The target was a response regulator receiver protein from the Patescibacteria group.

Target sequence: MTKIVIIDDNEAILEAVKIALDGFGYEVLTSTKGEMFIPTIARIQPAVVLLDLLLSGEDGGEVAKALRKNNDTKNIPIILISADPSAEKIAKDSGIEGFLSKPFDLDRLLAVVDDCVCN

Starting minibinder sequence: SKNLSDEEKAEIIGQRMKDAANSFGTEEEFNNSDVIVTEDEENGKYLIVVRLPKEVVERLDKQPRDKAVLEKFKRKLEKKYGLRVRVRYKKK

All structures and binding changes described here were predicted by computation, and none was confirmed by measurement.

## Variant 1: D19→R + F24→R

Once D19→R + F24→R was made in the starting binder, the predicted interaction was undermined. Binder D19, in helix 1, had hydrogen-bonded to target N10, while loop residue F24 had rested against target V17, F104, D105, L106 and L109. The variant could not be placed reliably. Arginine may have suited neither site, and the starting design was kept.

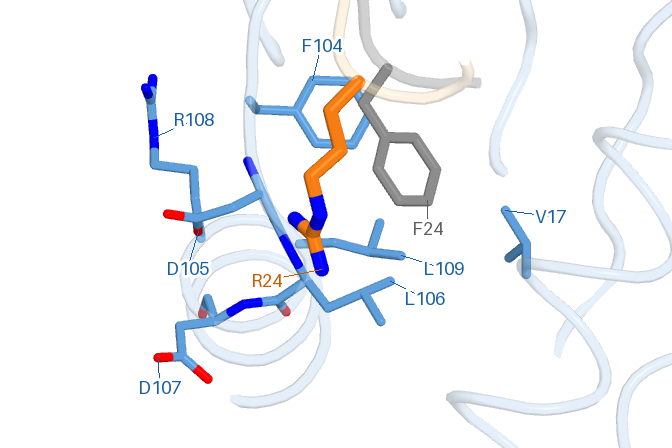
Binder F24→R overlaid on the earlier pose near target V17, F104 and L106, with the old side chain gray, the new one orange and target residues blue. The close-ups each come from a single predicted structure, whose polar contacts are dashed; the discussion ignores those that don't recur across predictions.

## Variant 2: R16→F + D19→H

Carrying R16→F + D19→H, the binder was predicted to bind worse than the starting design. In helix 1, binder R16 had formed a salt bridge with target E11, near the bond from D19 to target N10. No dependable complex emerged, so disruption of these polar contacts was only a possible cause.

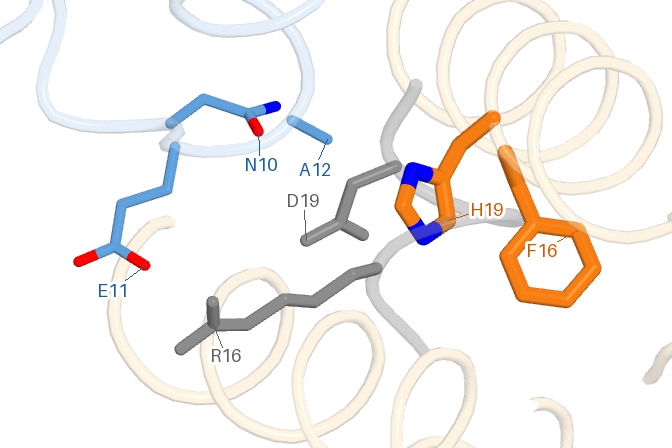
Binder R16→F + D19→H beside target N10, E11 and A12.

## Variant 3: E27→D + F73→Y

The takeaway for E27→D + F73→Y was that predicted binding improved. In helix 2, binder E27 had lacked a steady partner, whereas the shorter D27 formed a salt bridge with target K102. In helix 4, Y73 kept the aromatic ring's contacts with target A12, E15 and I19.

Elsewhere, binder A20 met target A12, while binder F24 lost its backbone hydrogen bond to target F104 and its contact with L109. The new charge pair plausibly helped, though neither replacement was tested alone. Both were carried forward.

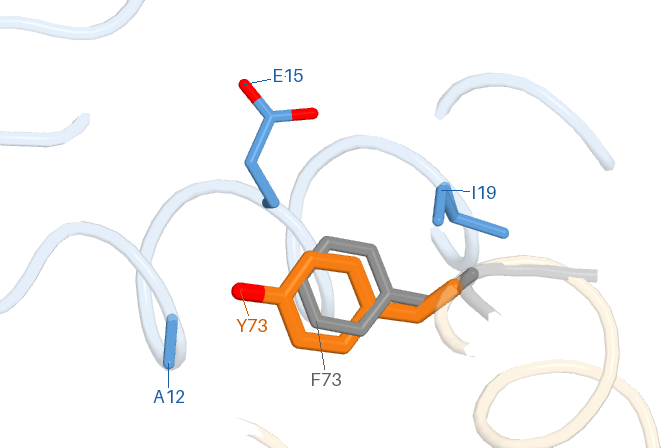
Binder F73→Y beside target A12, E15 and I19.

## Variant 4: F24→K + K72→V

With F24→K + K72→V, the binder was greatly impaired in predicted binding relative to the best design so far. Binder F24 had grazed the target loop and helix from P103 to L106, and K72 had leaned on target I19. No reliable pose was found. A charge beside nonpolar residues, or valine's shorter reach, might have been responsible.

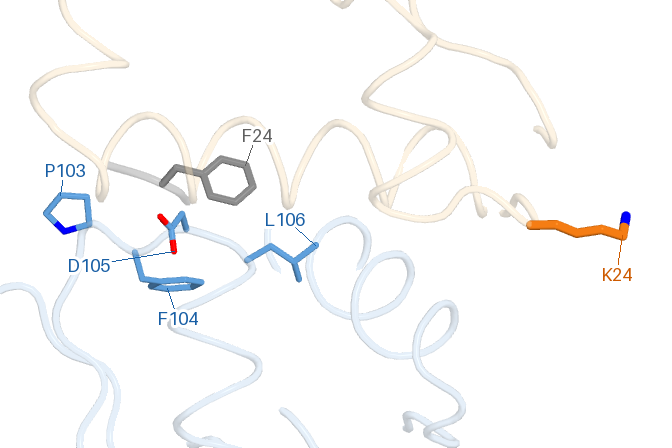
Binder F24→K overlaid on the earlier pose near target P103, F104, D105 and L106.

## Variant 5: R16→F + R59→Y

Once R16→F + R59→Y was made, the modelled interaction was severely weakened. Binder R16 had only brushed target A12, as R59 in helix 3 had brushed target P103, F104 and D105. Such light contacts did not explain so large a decline, and the variant's placement was uncertain.

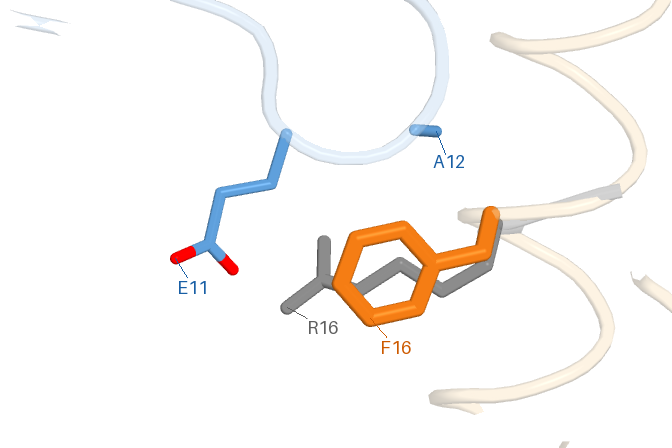
Binder R16→F overlaid on the earlier pose near target E11 and A12.

## Variant 6: R16→Q + D66→M

Carrying R16→Q + D66→M, the binder was predicted to bind far better than the best design so far. Binder Q16 settled against target A12. In helix 4, D66 had hydrogen-bonded to the backbone of target L106, whereas M66 only skimmed target A16 and L106.

Binder F24 regained its backbone bond to target F104 and its contact with L109, and binder T26 met target P103, although binder R65 lost its salt bridge to target D107. Removing two charges near nonpolar surface may have let the binder seat better. Both replacements were kept, their separate contributions unknown.

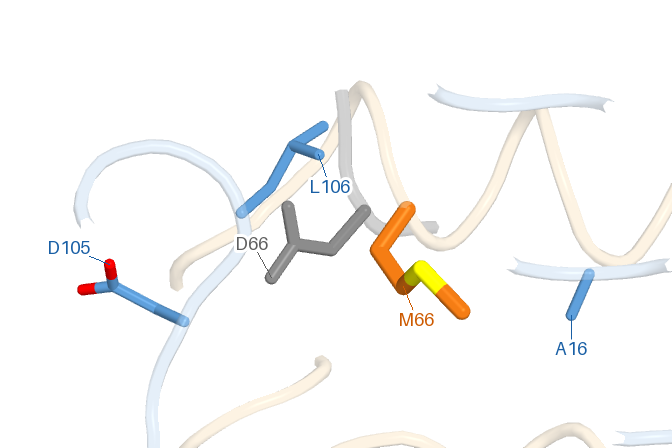
Binder D66→M beside target A16, D105 and L106.

## Variant 7: F24→V + R65→V

For F24→V + R65→V, the takeaway was that predicted binding deteriorated sharply. Binder F24 had bonded to the backbone of target F104, and R65 in helix 4 had lain against L106 and the target's own F24. No trustworthy pose resulted. Valine branches close to the backbone, so it might have distorted the loop or fallen short of arginine's partners.

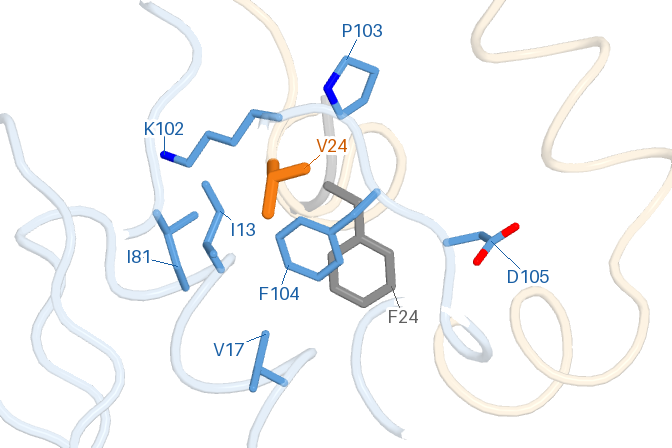
Binder F24→V near target I13, V17, P103 and F104.

## Variant 8: V69→M + K72→M

With V69→M + K72→M, the binder was heavily impaired in computed binding. In helix 4, M69 still met target A16, I19 and A20, and M72 still met target I19. These unchanged partners did not explain the loss, though methionine may have been too bulky opposite the small alanines.

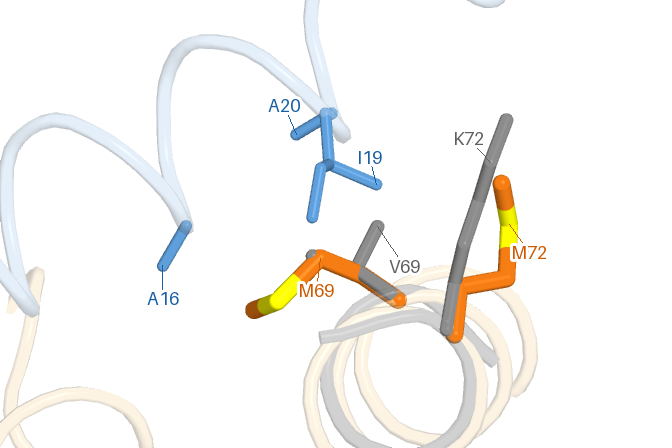
Binder V69→M + K72→M beside target A16, I19 and A20.

## Variant 9: D19→L + F24→A

Once D19→L + F24→A was made, the predicted interaction was badly undermined. Leucine could not reproduce the side-chain hydrogen bond from binder D19 to target N10, and alanine lacked the ring that had touched target F104, L106 and L109. Without a credible pose, the cause could not be assigned to either change.

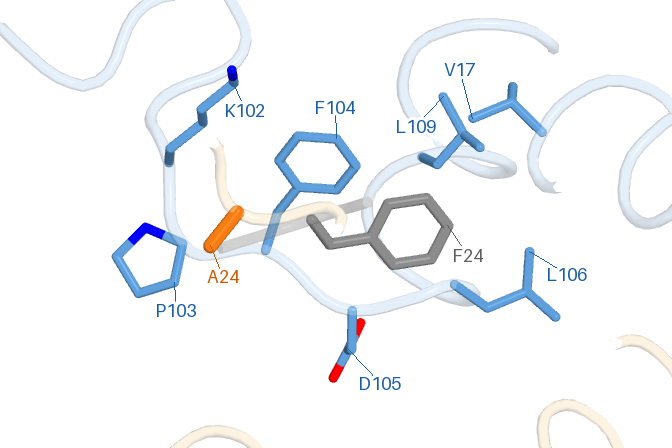
Binder F24→A overlaid on the earlier pose near target V17, F104, L106 and L109.

## Variant 10: F24→L + T26→Y

Carrying F24→L + T26→Y, the binder was expected to bind far worse than the best design so far. Binder L24 touched target A16 and F104 without the backbone bond, and Y26 only grazed target P103, where threonine had packed.

Hydrogen bonds from binder D19 to target N10 and from binder Q63 to the backbone of target L106 also disappeared. The altered loop may have shifted the interface, at a cost that the returning salt bridge from binder R65 to target D107 did not offset.

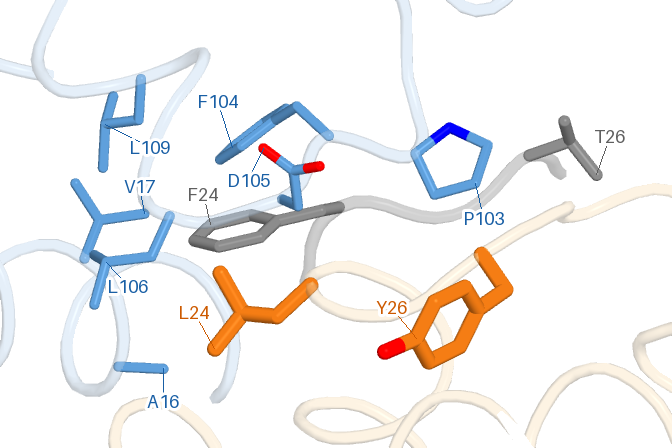
Binder F24→L + T26→Y near target A16, P103, F104 and L106.

## Variant 11: D19→N + Y73→E

The takeaway for D19→N + Y73→E was a steep fall in predicted binding. Asparagine could in principle have kept binder D19's bond to target N10. Glutamate, however, replaced a ring lying on target A12, E15 and I19, and might have been repelled by E15. No reliable complex was available to check this.

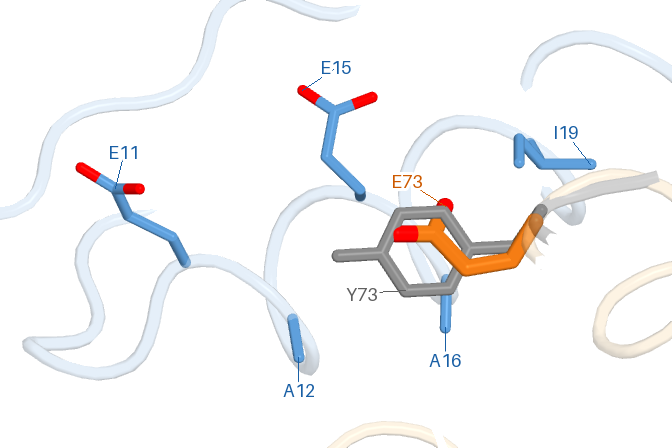
Binder Y73→E overlaid on the earlier pose near target A12, E15 and I19.

## Variant 12: A20→Q + M66→L

With A20→Q + M66→L, the binder was severely impaired in modelled binding. Binder A20 in helix 1 had sat against target A12, while M66 had lightly touched target A16 and L106. The pose was unresolved, but glutamine may have crowded a close approach between helices, or branched leucine may have fitted poorly.

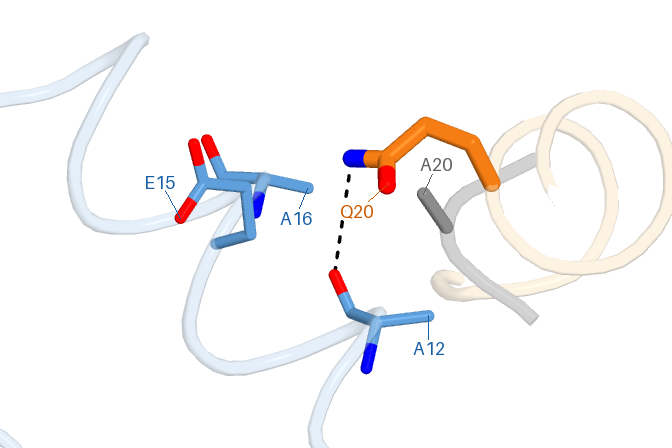
Binder A20→Q beside target A12, E15 and A16.

## Variant 13: T26→S + R59→H

Once T26→S + R59→H was made, the computed interaction was much weakened. Binder S26 left target P103 and only brushed A83, while H59 stayed on target P103. Binder F24 lost target L109, although binder R65 regained its salt bridge to target D107 and M66 met target D105. Looser packing of the binder loop possibly outweighed those gains.

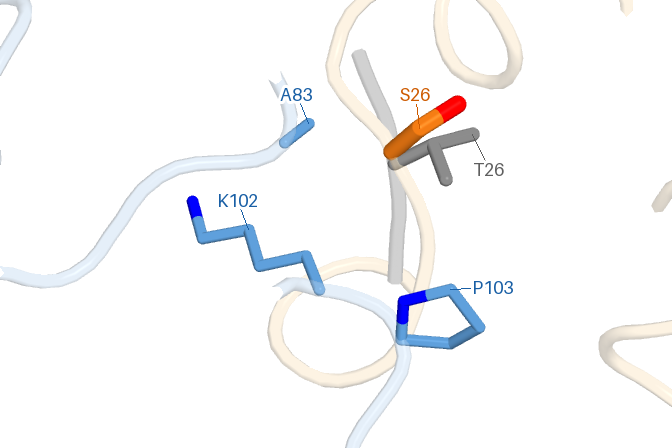
Binder T26→S near target A83, K102 and P103.

## Variant 14: S23→A + F30→R

Carrying S23→A + F30→R, the binder was predicted to bind better than the best design so far. Its loop residue S23 and helix 2 residue F30 had made only glancing contacts, whereas A23 and R30 both rested on target I13. Alanine's methyl group and arginine's hydrocarbon stem plausibly suited that nonpolar side chain.

Binder T26 also moved from target P103 to A83 and K102, and binder D27 re-formed its salt bridge with target K102. Both replacements were carried forward.

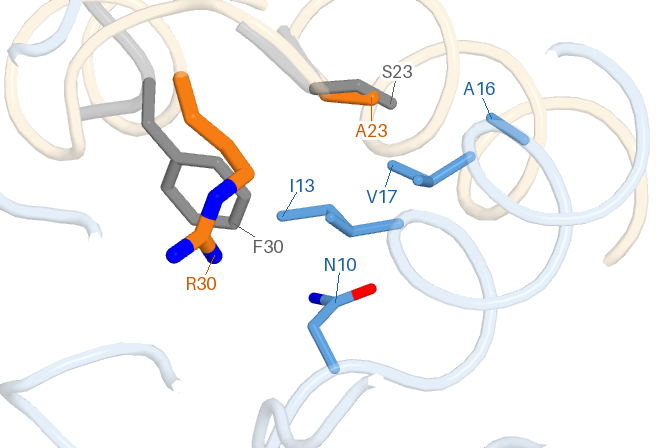
Binder S23→A + F30→R near target N10, I13, A16 and V17.

## Variant 15: F24→G + Y73→F

For F24→G + Y73→F, the takeaway was that predicted binding held about steady. Binder G24 gave up the ring's packing but kept the backbone bond to target F104, and F73 retained target A12, E15 and I19. Binder A23 lost contact with target I13, as did binder R65 with target L106.

The ring at position 24 therefore seemed dispensable here, perhaps because glycine preserved the backbone pairing. The best design so far remained variant 14.

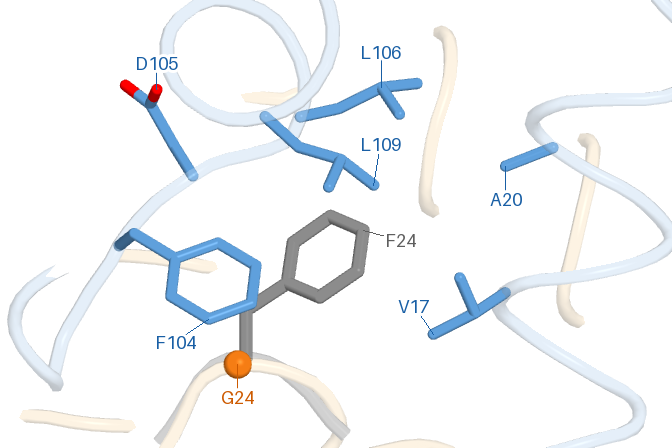
Binder F24→G near target V17, F104, L106 and L109.

## Variant 16: A21→L + Y73→F

With A21→L + Y73→F, the binder was greatly impaired in predicted binding. Position 21, in helix 1, made no steady target contact before or after, and F73 kept tyrosine's partners. Yet binder T26 and D27 both lost target K102, and binder F24 lost target D105, while binder K76 gained target I19.

Since Y73→F had been tolerated in variant 15, leucine may have displaced the neighbouring loop, though it was never tested alone.

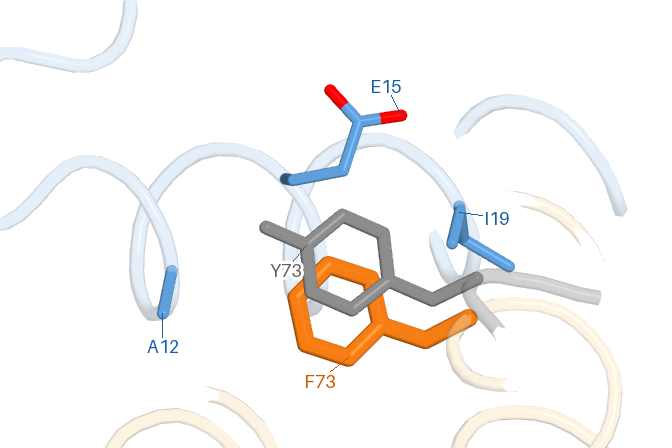
Binder Y73→F beside target A12, E15 and I19.

## What the target wanted

The best design overall was variant 14, predicted to bind far better than the start. It carried R16→Q + S23→A + E27→D + F30→R + D66→M + F73→Y.

Final sequence: SKNLSDEEKAEIIGQQMKDAANAFGTDEERNNSDVIVTEDEENGKYLIVVRLPKEVVERLDKQPRMKAVLEKYKRKLEKKYGLRVRVRYKKK

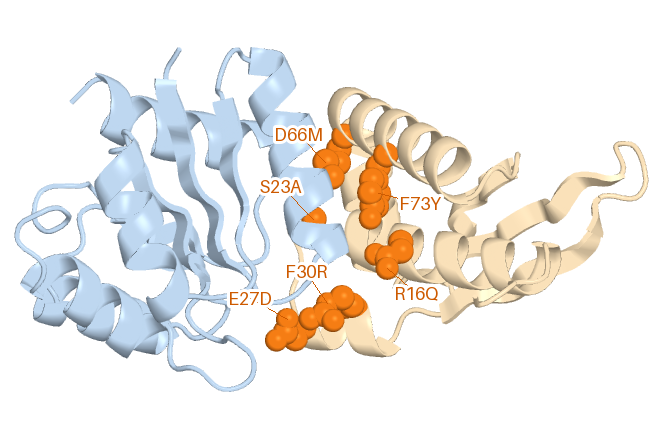
The final complex, with the target pale blue, the binder pale orange and side chains that differ from the start as orange spheres.

Along the target helix from A12 to A20, the predictions favored compact side chains at binder positions 20, 23 and 69, neutral glutamine at 16 and an aromatic ring at 73. Around these, binder D19 hydrogen-bonded to target N10, R30 and K72 lay against target I13 and I19 respectively, and K76 paired with target E15.

Along target K102 to D107, they favored threonine at binder position 26, aspartate at 27 and a loop able to bond through the backbone of position 24 to target F104, as both phenylalanine and glycine did. Binder R59, Q63 and R65 lined this stretch, and methionine at 66 accompanied the largest gain despite making little contact.

The predictions disfavored variants with phenylalanine at binder position 16, added bulk at 20, 21 or 69, an acid at 73, replacements of D19, T26 or R59, or charged or aliphatic side chains at 24. Because every variant changed two residues, each of these preferences remained an inference from pairs.